Mutating a nanobody against a YbjN domain-containing protein

The target is a YbjN domain-containing protein from Paracoccaceae, or possibly one domain of it: MTRLALFALPFALLTTATLAQDAAPPAQLGTDPGAILEVARGFGAAQMEAADRAGRPLVTGMLNGTRYGVLMYGCDEGDGCDSVQFFATFSESGSTLEFLNQWNADKRFGSAYLQEDGDVILHYSTSIRYGVNQRNFEDTFDVWQVTLNQFVNRLSGLPDDAAR

The starting nanobody binder, numbered sequentially along its chain: EVQLVESGGGLVQAGGFLRLSCELRGSTSKLAAMAWFRQAPGKEREFVAGMSYSPDYAEFVKGRFTISRDNAKSTVYLQMSSLKPEDTAIYFCARISLSLDITLPALASYWGRGTQVTVSS

Computed backbone of the complex, before any changes:
């Protein structure tokens, strides 16, 4: 005659999250403006600027002879920042919407647009809200450096990979 | 070559007025985002007034200074009234790279050479 499984007493032992204890997280980038500045200084000259009126921190620097900035958004004391925007500005470039559209179609990183004043902005934004792996953010910065160099080459009528 | 040319500075008594002008020369670009900054000796350059779509003012000049523009002349103006000795500085015109964030000197694509404003007590 059929039935039934013994329901053992609930095992009242605390289930330890062994994977959480055994796996130290990779080194995290501090999301504060100072930590971002230190990464930038690993690639070239960089400085912290005065925050804008909205309280957004700004790092400016040089990459391969080209000035760029990193705007930081959603920065809270002690919690760091939510996101970053890498950007570079090009005045008197002579670019057209068609030229910029072709760049945007060709490249996965860094979009370019024409401002109402005729300046061209190359920019790339990413979230850092919950922290990022340190090596991954350094790689993001390297991707920005490559993207910026390729854009400058293309504006100059050179192959994207031309040595500078 | 692209130039920003300031004019209209000078010496004035406290309570007086001046009108500064800034002309954008040698560019096919529009005036879009223009700003005035000032720098007193030994101080950092500070935002005074700017205009992208609408005027914006530093708190210390609200009600005393008015920014305006004449797109046909490629010129932006700063009408200064109720001048104080504390307003003594070199006033610089700037064209701002990011039109939505006109308060940061680091975002200026071009600077004028400046015009001196001196307000005597």
């Amino acid at each position: 005659m059929t039935r039934l499984a013994l329901f053992a007493l609930p095992f009242a032992l605390l289930t330890t999250a062994t994977l959480a204890q055994d796996a130290a997280p990779p080194a995290q980038l501090g999301t504060d403006p100072g930590a971002i500045l230190e990464v930038a200084r690993g690639f070239g000259a960089a400085q912290m600027e005065a925050a804008d009126r909205a309280g957004r921190p700004l790092v400016t620097g040089m990459l391969n002879g080209t000035r760029y900035g990193v705007l930081m958004y959603g920065c809270d004391e002690g919690d760091g920042c939510d996101s970053v925007q890498f950007f570079a500005t090009f005045s008197e470039s002579g670019s057209t919407l068609e030229f910029l559209n072709q760049w945007n179609a060709d490249k996965r990183f860094g979009s370019a647009y024409l401002q109402e004043d005729g300046d061209v902005i190359l920019h790339y934004s990413t979230s850092i809200r919950y922290g990022v792996n340190q090596r991954n953010f350094e790689d993001t910065f390297d991707v920005w450096q490559v993207t910026l160099n390729q854009f400058v080459n293309r504006l100059s009528g050179l192959p994207d990979d031309a040595a500078r | 070559e692209v130039q920003l040319v300031e004019s209209g500075g000078g010496l004035v008594q406290a309570g007086g007025f001046l009108r500064l002008s800034c002309e954008l020369r040698g560019s096919t670009s529009k005036l879009a985002a223009m700003a005035w900054f000032r720098q007193a000796p030994g101080k950092e350059r500070e935002f005074v007034a700017g205009m992208s779509y609408s005027p914006d003012y530093a708190e210390f000049v609200k009600g005393r200074f008015t920014i305006s523009r004449d797109n046909a002349k490629s010129t932006v103006y700063l009408q200064m009234s109720s001048l104080k000795p504390e307003d003594t500085a070199i006033y610089f015109c700037a064209r701002i790279s990011l039109s939505l964030d006109i308060t940061l000197p680091a975002l200026a694509s071009y600077w004028g050479r400046g015009t001196q404003v001196t307000v005597s007590s």

All structures and binding effects here are model predictions, and experiments might show otherwise.

The first mutant changes binder Arg95 to Gly in CDR3. The starting design has no reliable placement on the target, so the arginine's partners are unknown. Predicted affinity is lower. The mutant cannot be placed either, leaving no contacts to explain the loss.

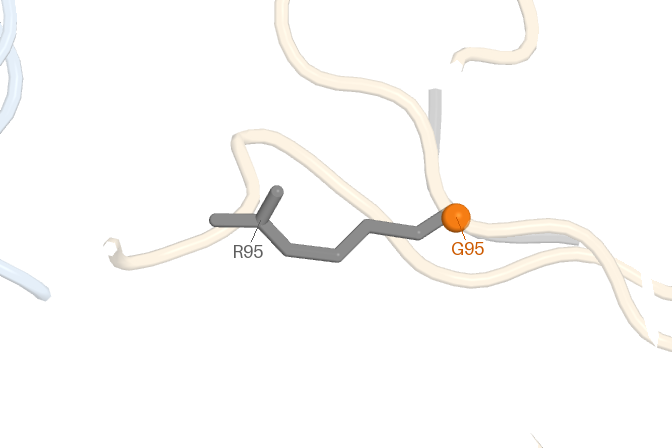
Arg95 to Gly, with the old binder overlaid on the new pose, the old side chain gray and the new residue orange; target residues, blue elsewhere, are too distant to draw. Each close-up shows one of several predicted models, with close polar atoms joined by dashes; some don't hold up in repeat predictions, and the text doesn't count them.

Again from the starting design, binder Asp101 to Ser and Leu104 to Asp alter two CDR3 residues with no known contacts. Computed binding goes down. The pose remains uncertain, and the effects of the two mutations cannot be separated.

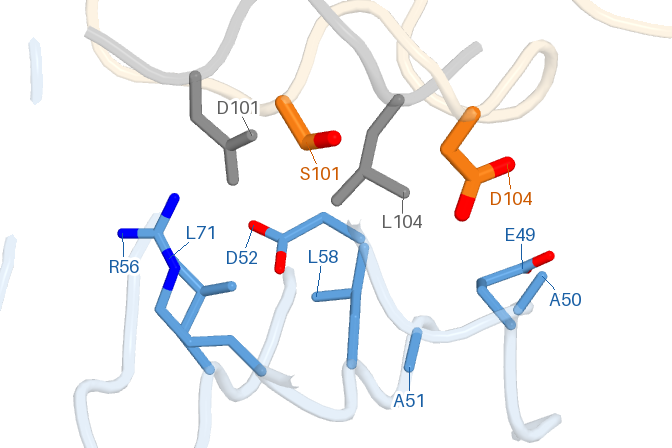
Asp101 to Ser and Leu104 to Asp, near target Glu49, Asp52, Arg56 and Leu58.

Binder Leu100 to Phe and Ser109 to Asn also change CDR3 residues whose partners are unknown. The pair is predicted to boost binding, and this mutant becomes the parent sequence, the base for further mutations. A credible pose emerges, with Phe100 grazing target Arg56, Leu71, Tyr73, Gln85 and Tyr113, and Asn109 hydrogen bonding to target Ser91. The larger ring, the longer polar side chain or both may help seat the loop.

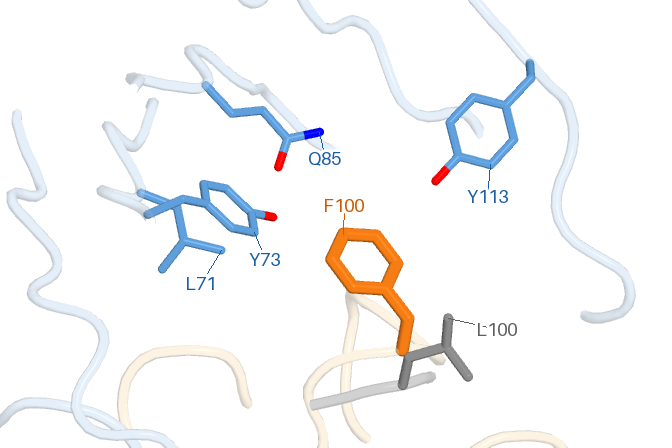
Leu100 to Phe, with target Leu71, Tyr73, Gln85 and Tyr113.

The next mutant combines binder Thr28 to Gly in CDR1 with Tyr53 to Leu in CDR2. The threonine hydrogen bonds to target Glu92, and the tyrosine just reaches target Glu116. By the model, the mutant is less likely to bind. Its placement becomes unreliable, perhaps because two hydroxyls suited to acidic partners are gone and glycine loosens CDR1.

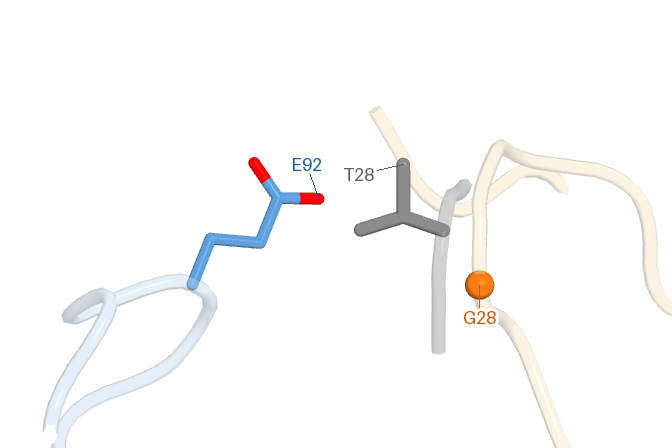
Thr28 to Gly, beside target Glu92.

Binder Tyr110 to Ser replaces a CDR3 ring in light contact with target Ser91 and Glu92. Predicted affinity is far lower, and no dependable pose remains. Such faint contacts hardly explain so large a drop, so the ring may also support the shape of the loop.

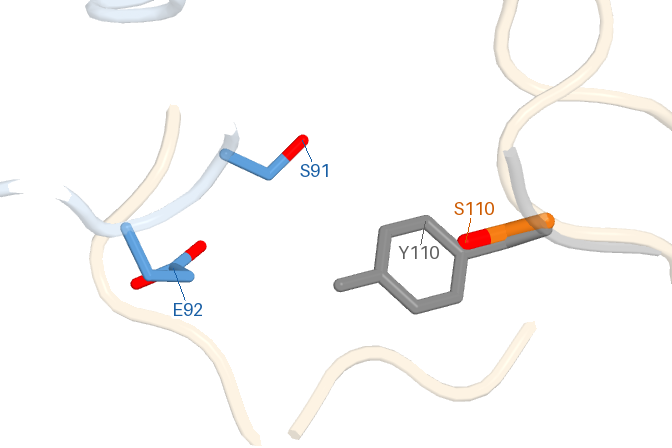
Tyr110 to Ser, overlaid on the parent's pose beside target Ser91 and Glu92.

Binder Ile96 to Asn changes a CDR3 residue that makes no consistent contact with the target. The mutation is expected to reduce affinity sharply. The mutant cannot be placed with confidence. Isoleucine may provide hydrophobic packing within the nanobody that a polar amide cannot.

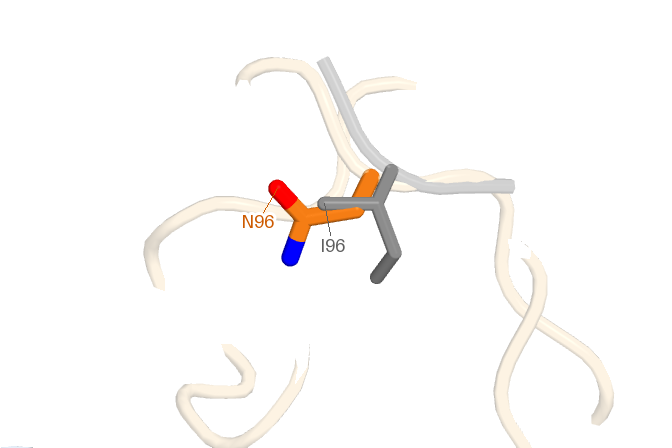
Ile96 to Asn, with no target residue near enough to draw.

Binder Asp101 to Glu comes with Leu107 to Met. The aspartate forms a salt bridge with target Arg56 while lying against the like-charged target Asp52, and the leucine rests on target Leu58 and Phe87. Computed binding goes down, and the pose becomes uncertain. Both replacements keep the general chemistry but lengthen the side chain, suggesting that shape matters at one or both sites.

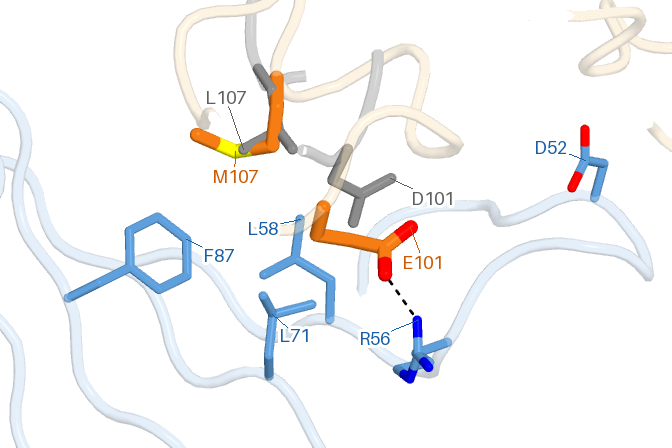
Asp101 to Glu and Leu107 to Met, with target Asp52, Arg56, Leu58, Leu71 and Phe87.

In CDR1, binder Leu31 to Lys and Met34 to Leu replace residues with no lasting target contact. Predicted affinity is much higher, and both mutations enter the parent sequence. Lys31 lies against target Glu116 and Asp117, forming a salt bridge with the former, while Leu34 still has no regular target partner.

The surrounding contacts rearrange. Binder Arg95 moves a salt bridge from target Asp117 to Glu92, binder Ser97 hydrogen bonds to target Gln115, and the backbone of binder Leu98 bonds to target Asp117. Binder Ser29 and Ala32 lose contacts with target Glu92 and Asp117, respectively. A positive charge beside an acidic loop is a plausible cause of the gain, but an internal effect of Leu34 cannot be excluded.

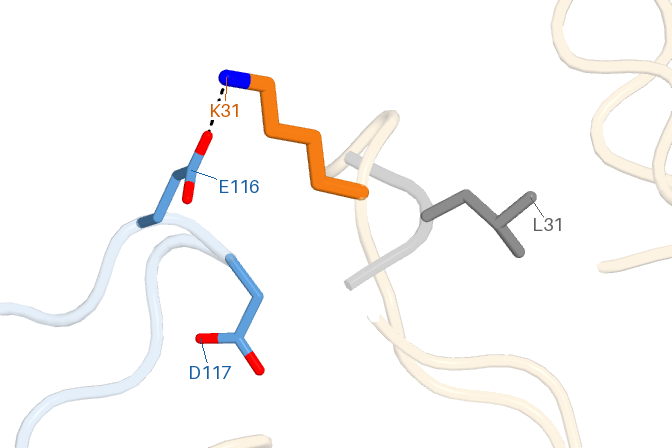
Leu31 to Lys, with target Glu116 and Asp117.

Binder Tyr53 to Ser is paired with Thr103 to Ser in CDR3. The tyrosine now hydrogen bonds to target Glu116, and the threonine brushes target Arg53. The pair is predicted to diminish binding. Ser103 gains a hydrogen bond and closer contact with target Arg53, but binder Ser53 seems too short to reach the glutamate. Binder Ser97 and Leu98 also trade hydrogen bonds to target Gln115 and Asp117 for packing against target Thr89 and Phe87.

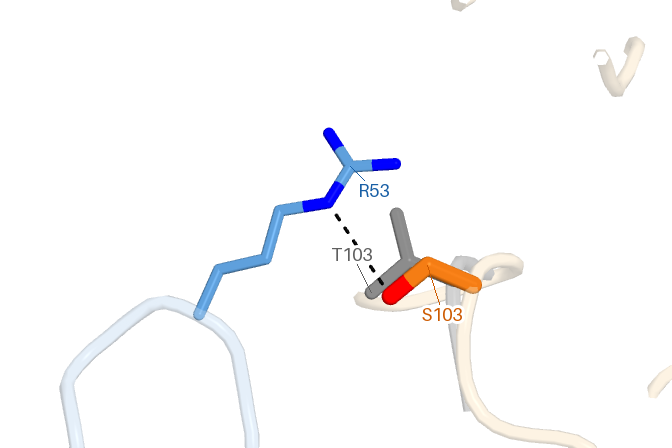
Thr103 to Ser, beside target Arg53.

Binder Arg95 to Lys alters a residue that forms salt bridges with target Glu92 and Asp119. Predicted affinity is lower. Lysine keeps only the bridge to Asp119 and adds a hydrogen bond to target Ser91, while binder Leu98 loses its hold on target Asp117. Charge alone appears insufficient, probably because arginine's broad guanidinium group can engage two carboxylates more readily.

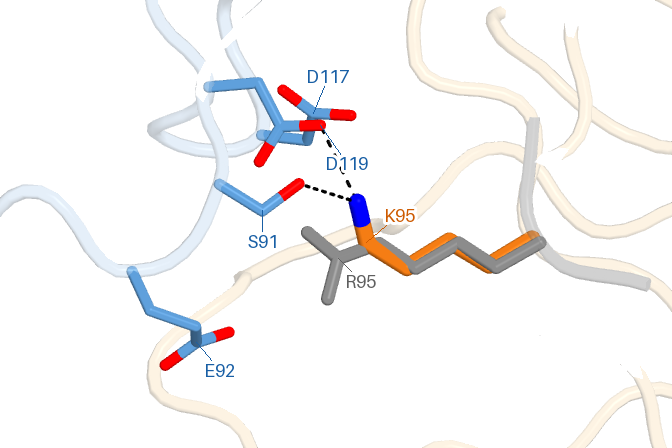
Arg95 to Lys, among target Ser91, Glu92, Asp117 and Asp119.

Binder Ser99 to Gly changes a CDR3 residue that hydrogen bonds to target Tyr113 and Gln115. Computed binding goes up, and Gly99 joins the parent sequence. The glycine only skims target Gln115, so its own contacts do not explain the gain. Its flexibility may let neighbours settle: binder Ser97 now lies against target Asp119, and binder Arg95 exchanges target Glu92 for Ser91 and Asp117. Binder Lys31 loses its contacts with target Glu116.

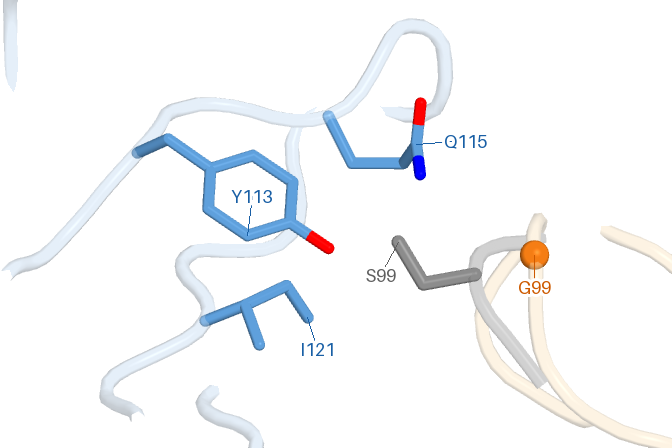
Ser99 to Gly, with target Tyr113, Gln115 and Ile121.

Binder Arg95 to Tyr is combined with Asp101 to Ser. The arginine bonds to target Ser91 and bridges target Asp117 and Asp119. The aspartate, still against target Asp52, now holds target Arg53 through a salt bridge and a bond to its backbone. This mutant is less likely to bind, by the model. Tyr95 contacts and hydrogen bonds to target Asp119, while Ser101 scarcely meets target Asp52. Losing the salt bridges at both sites is the likely cost.

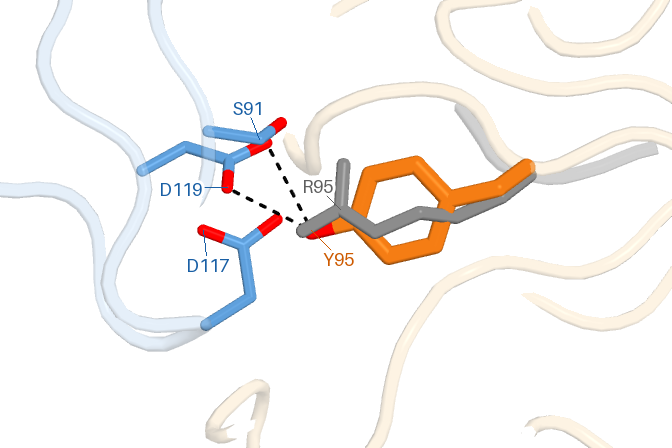
Arg95 to Tyr, with target Ser91, Asp117 and Asp119.

Binder Asp56 to Tyr in CDR2 accompanies Leu107 to Ile. The aspartate forms a salt bridge with target Arg53, and the leucine covers target Leu58 and Phe87. The pair is expected to reduce affinity greatly. Tyr56 leans on target Arg53 without pairing its charge, Ile107 retains only target Phe87, and binder Leu104 leaves target Ala50. The missing charge, a poorer fit of the beta-branched isoleucine, or both could be responsible.

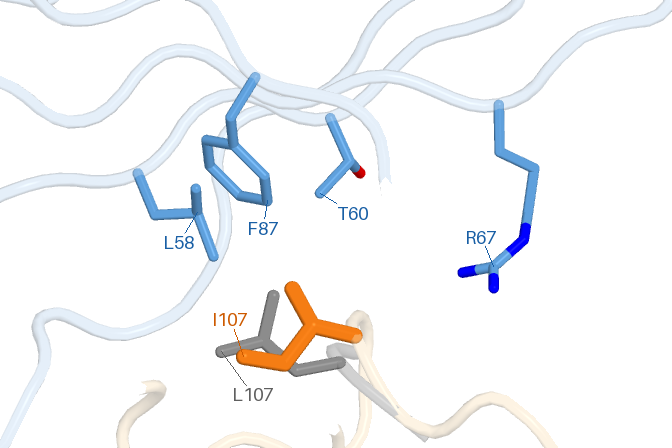
Leu107 to Ile, with target Leu58, Thr60, Arg67 and Phe87.

Binder Gly99 to Met and Phe100 to His change adjacent residues. The glycine lightly touches target Gln115, and the phenylalanine by now sits on target Phe87, Thr89 and Ile121. Computed binding goes down steeply, and the pose shifts. Met99 lies along target Gln115, Glu116 and Asp117, while His100 only grazes target Tyr73, Gln85 and Tyr113. Histidine may be too polar for the largely hydrophobic patch, and methionine may deny the loop a shape that glycine allows.

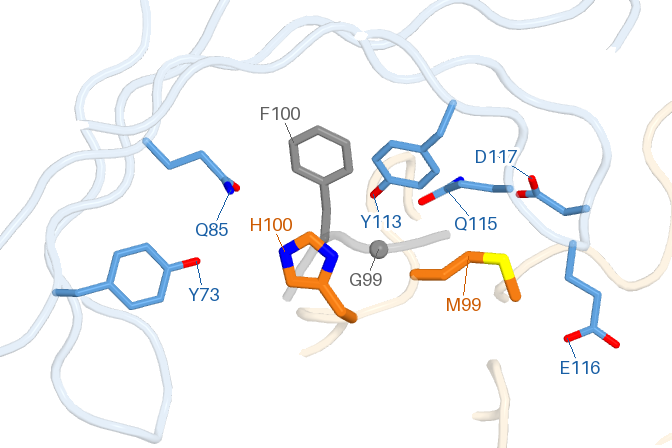
Gly99 to Met and Phe100 to His, with the old binder overlaid on the new pose near target Tyr73, Gln85, Tyr113 and Gln115 through Asp117.

Binder Thr28 to Arg is tried with Ala106 to Leu in CDR3. The threonine bonds to target Glu92 through both backbone and side chain, and the alanine rests against target Glu49. Predicted affinity is lower. Arg28 still hydrogen bonds to target Glu92 and reaches target Gly94, while Leu106 adds contact with target Gln47 and a backbone bond to target Arg67. These broader contacts do not explain the decline, though the loss of the threonine hydroxyl, or of binder Arg95's bond to target Ser91, may contribute.

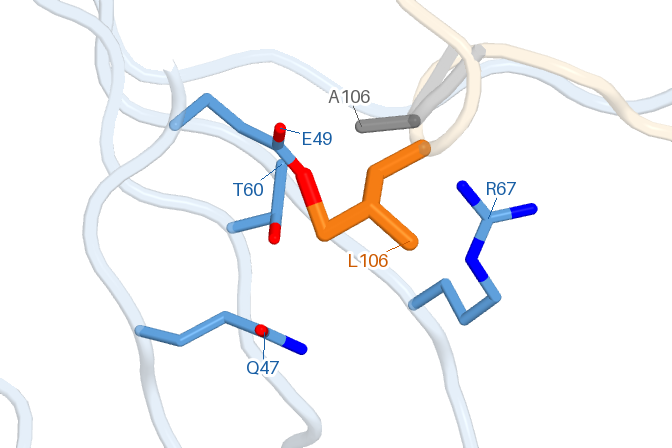
Ala106 to Leu, with target Gln47, Glu49, Thr60 and Arg67.

Binder Ser29 to Thr modifies a CDR1 residue that hydrogen bonds to the backbone of target Asp117. Computed binding is essentially unchanged, and the parent sequence keeps serine. Threonine preserves the bond and adds packing against the same residue, so its extra methyl group appears tolerated but of little benefit.

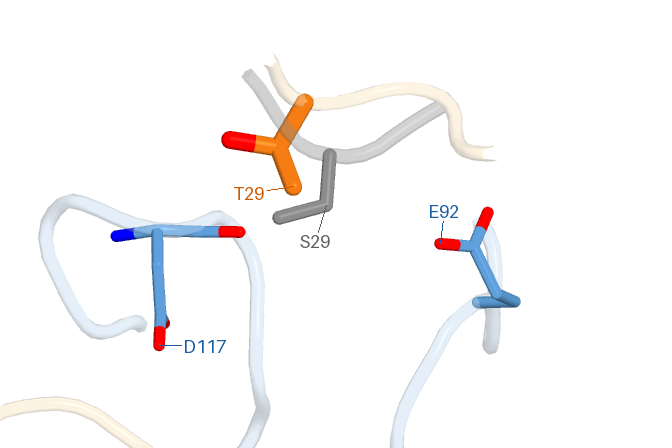
Ser29 to Thr, with target Glu92 and Asp117.

The best design carries Leu31 to Lys, Met34 to Leu, Ser99 to Gly, Leu100 to Phe and Ser109 to Asn. Its predicted affinity is far higher than that of the starting design, and its interface is modelled with confidence.

Its sequence is: EVQLVESGGGLVQAGGFLRLSCELRGSTSKKAALAWFRQAPGKEREFVAGMSYSPDYAEFVKGRFTISRDNAKSTVYLQMSSLKPEDTAIYFCARISLGFDITLPALANYWGRGTQVTVSS

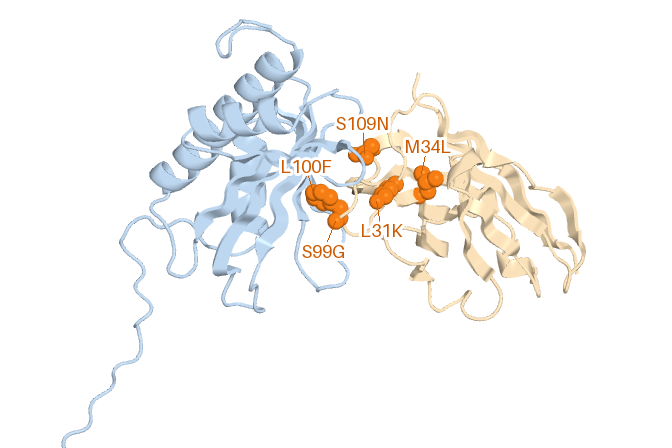
The final complex, with the target pale blue, the binder pale orange and side chains that differ from the start as orange spheres.

The predictions favor a binder that lays hydrophobic CDR3 side chains on the target's strands and meets its loops with complementary charges. Binder Phe100 covers target Phe87, Thr89 and Ile121, and binder Leu107 covers target Leu58 and Phe87. Binder Arg95 pairs with target Asp117 and Asp119, while binder Asp56 and Asp101 pair with target Arg53.

Hydrogen bonds complete the modelled interface. Binder Ser27 and Thr28 engage target Glu92, binder Asn109 reaches target Thr89, and binder Ser29, Tyr53, Ser97 and the Leu98 backbone hold the target stretch from Gln115 through Asp119. In the binder, the model also prefers glycine at 99 and the combination of Lys31 with Leu34, although the lysine's salt bridge does not persist.

The clearest binder changes to avoid, by these predictions, are replacing Arg95, even with lysine, making Ile96 polar, and shrinking Tyr110. Evidence from paired mutations also argues against altering the aspartates at 56 and 101, reshaping Leu107, removing the hydroxyl at 28 or the ring at 53, or combining bulk at 99 with a polar ring at 100.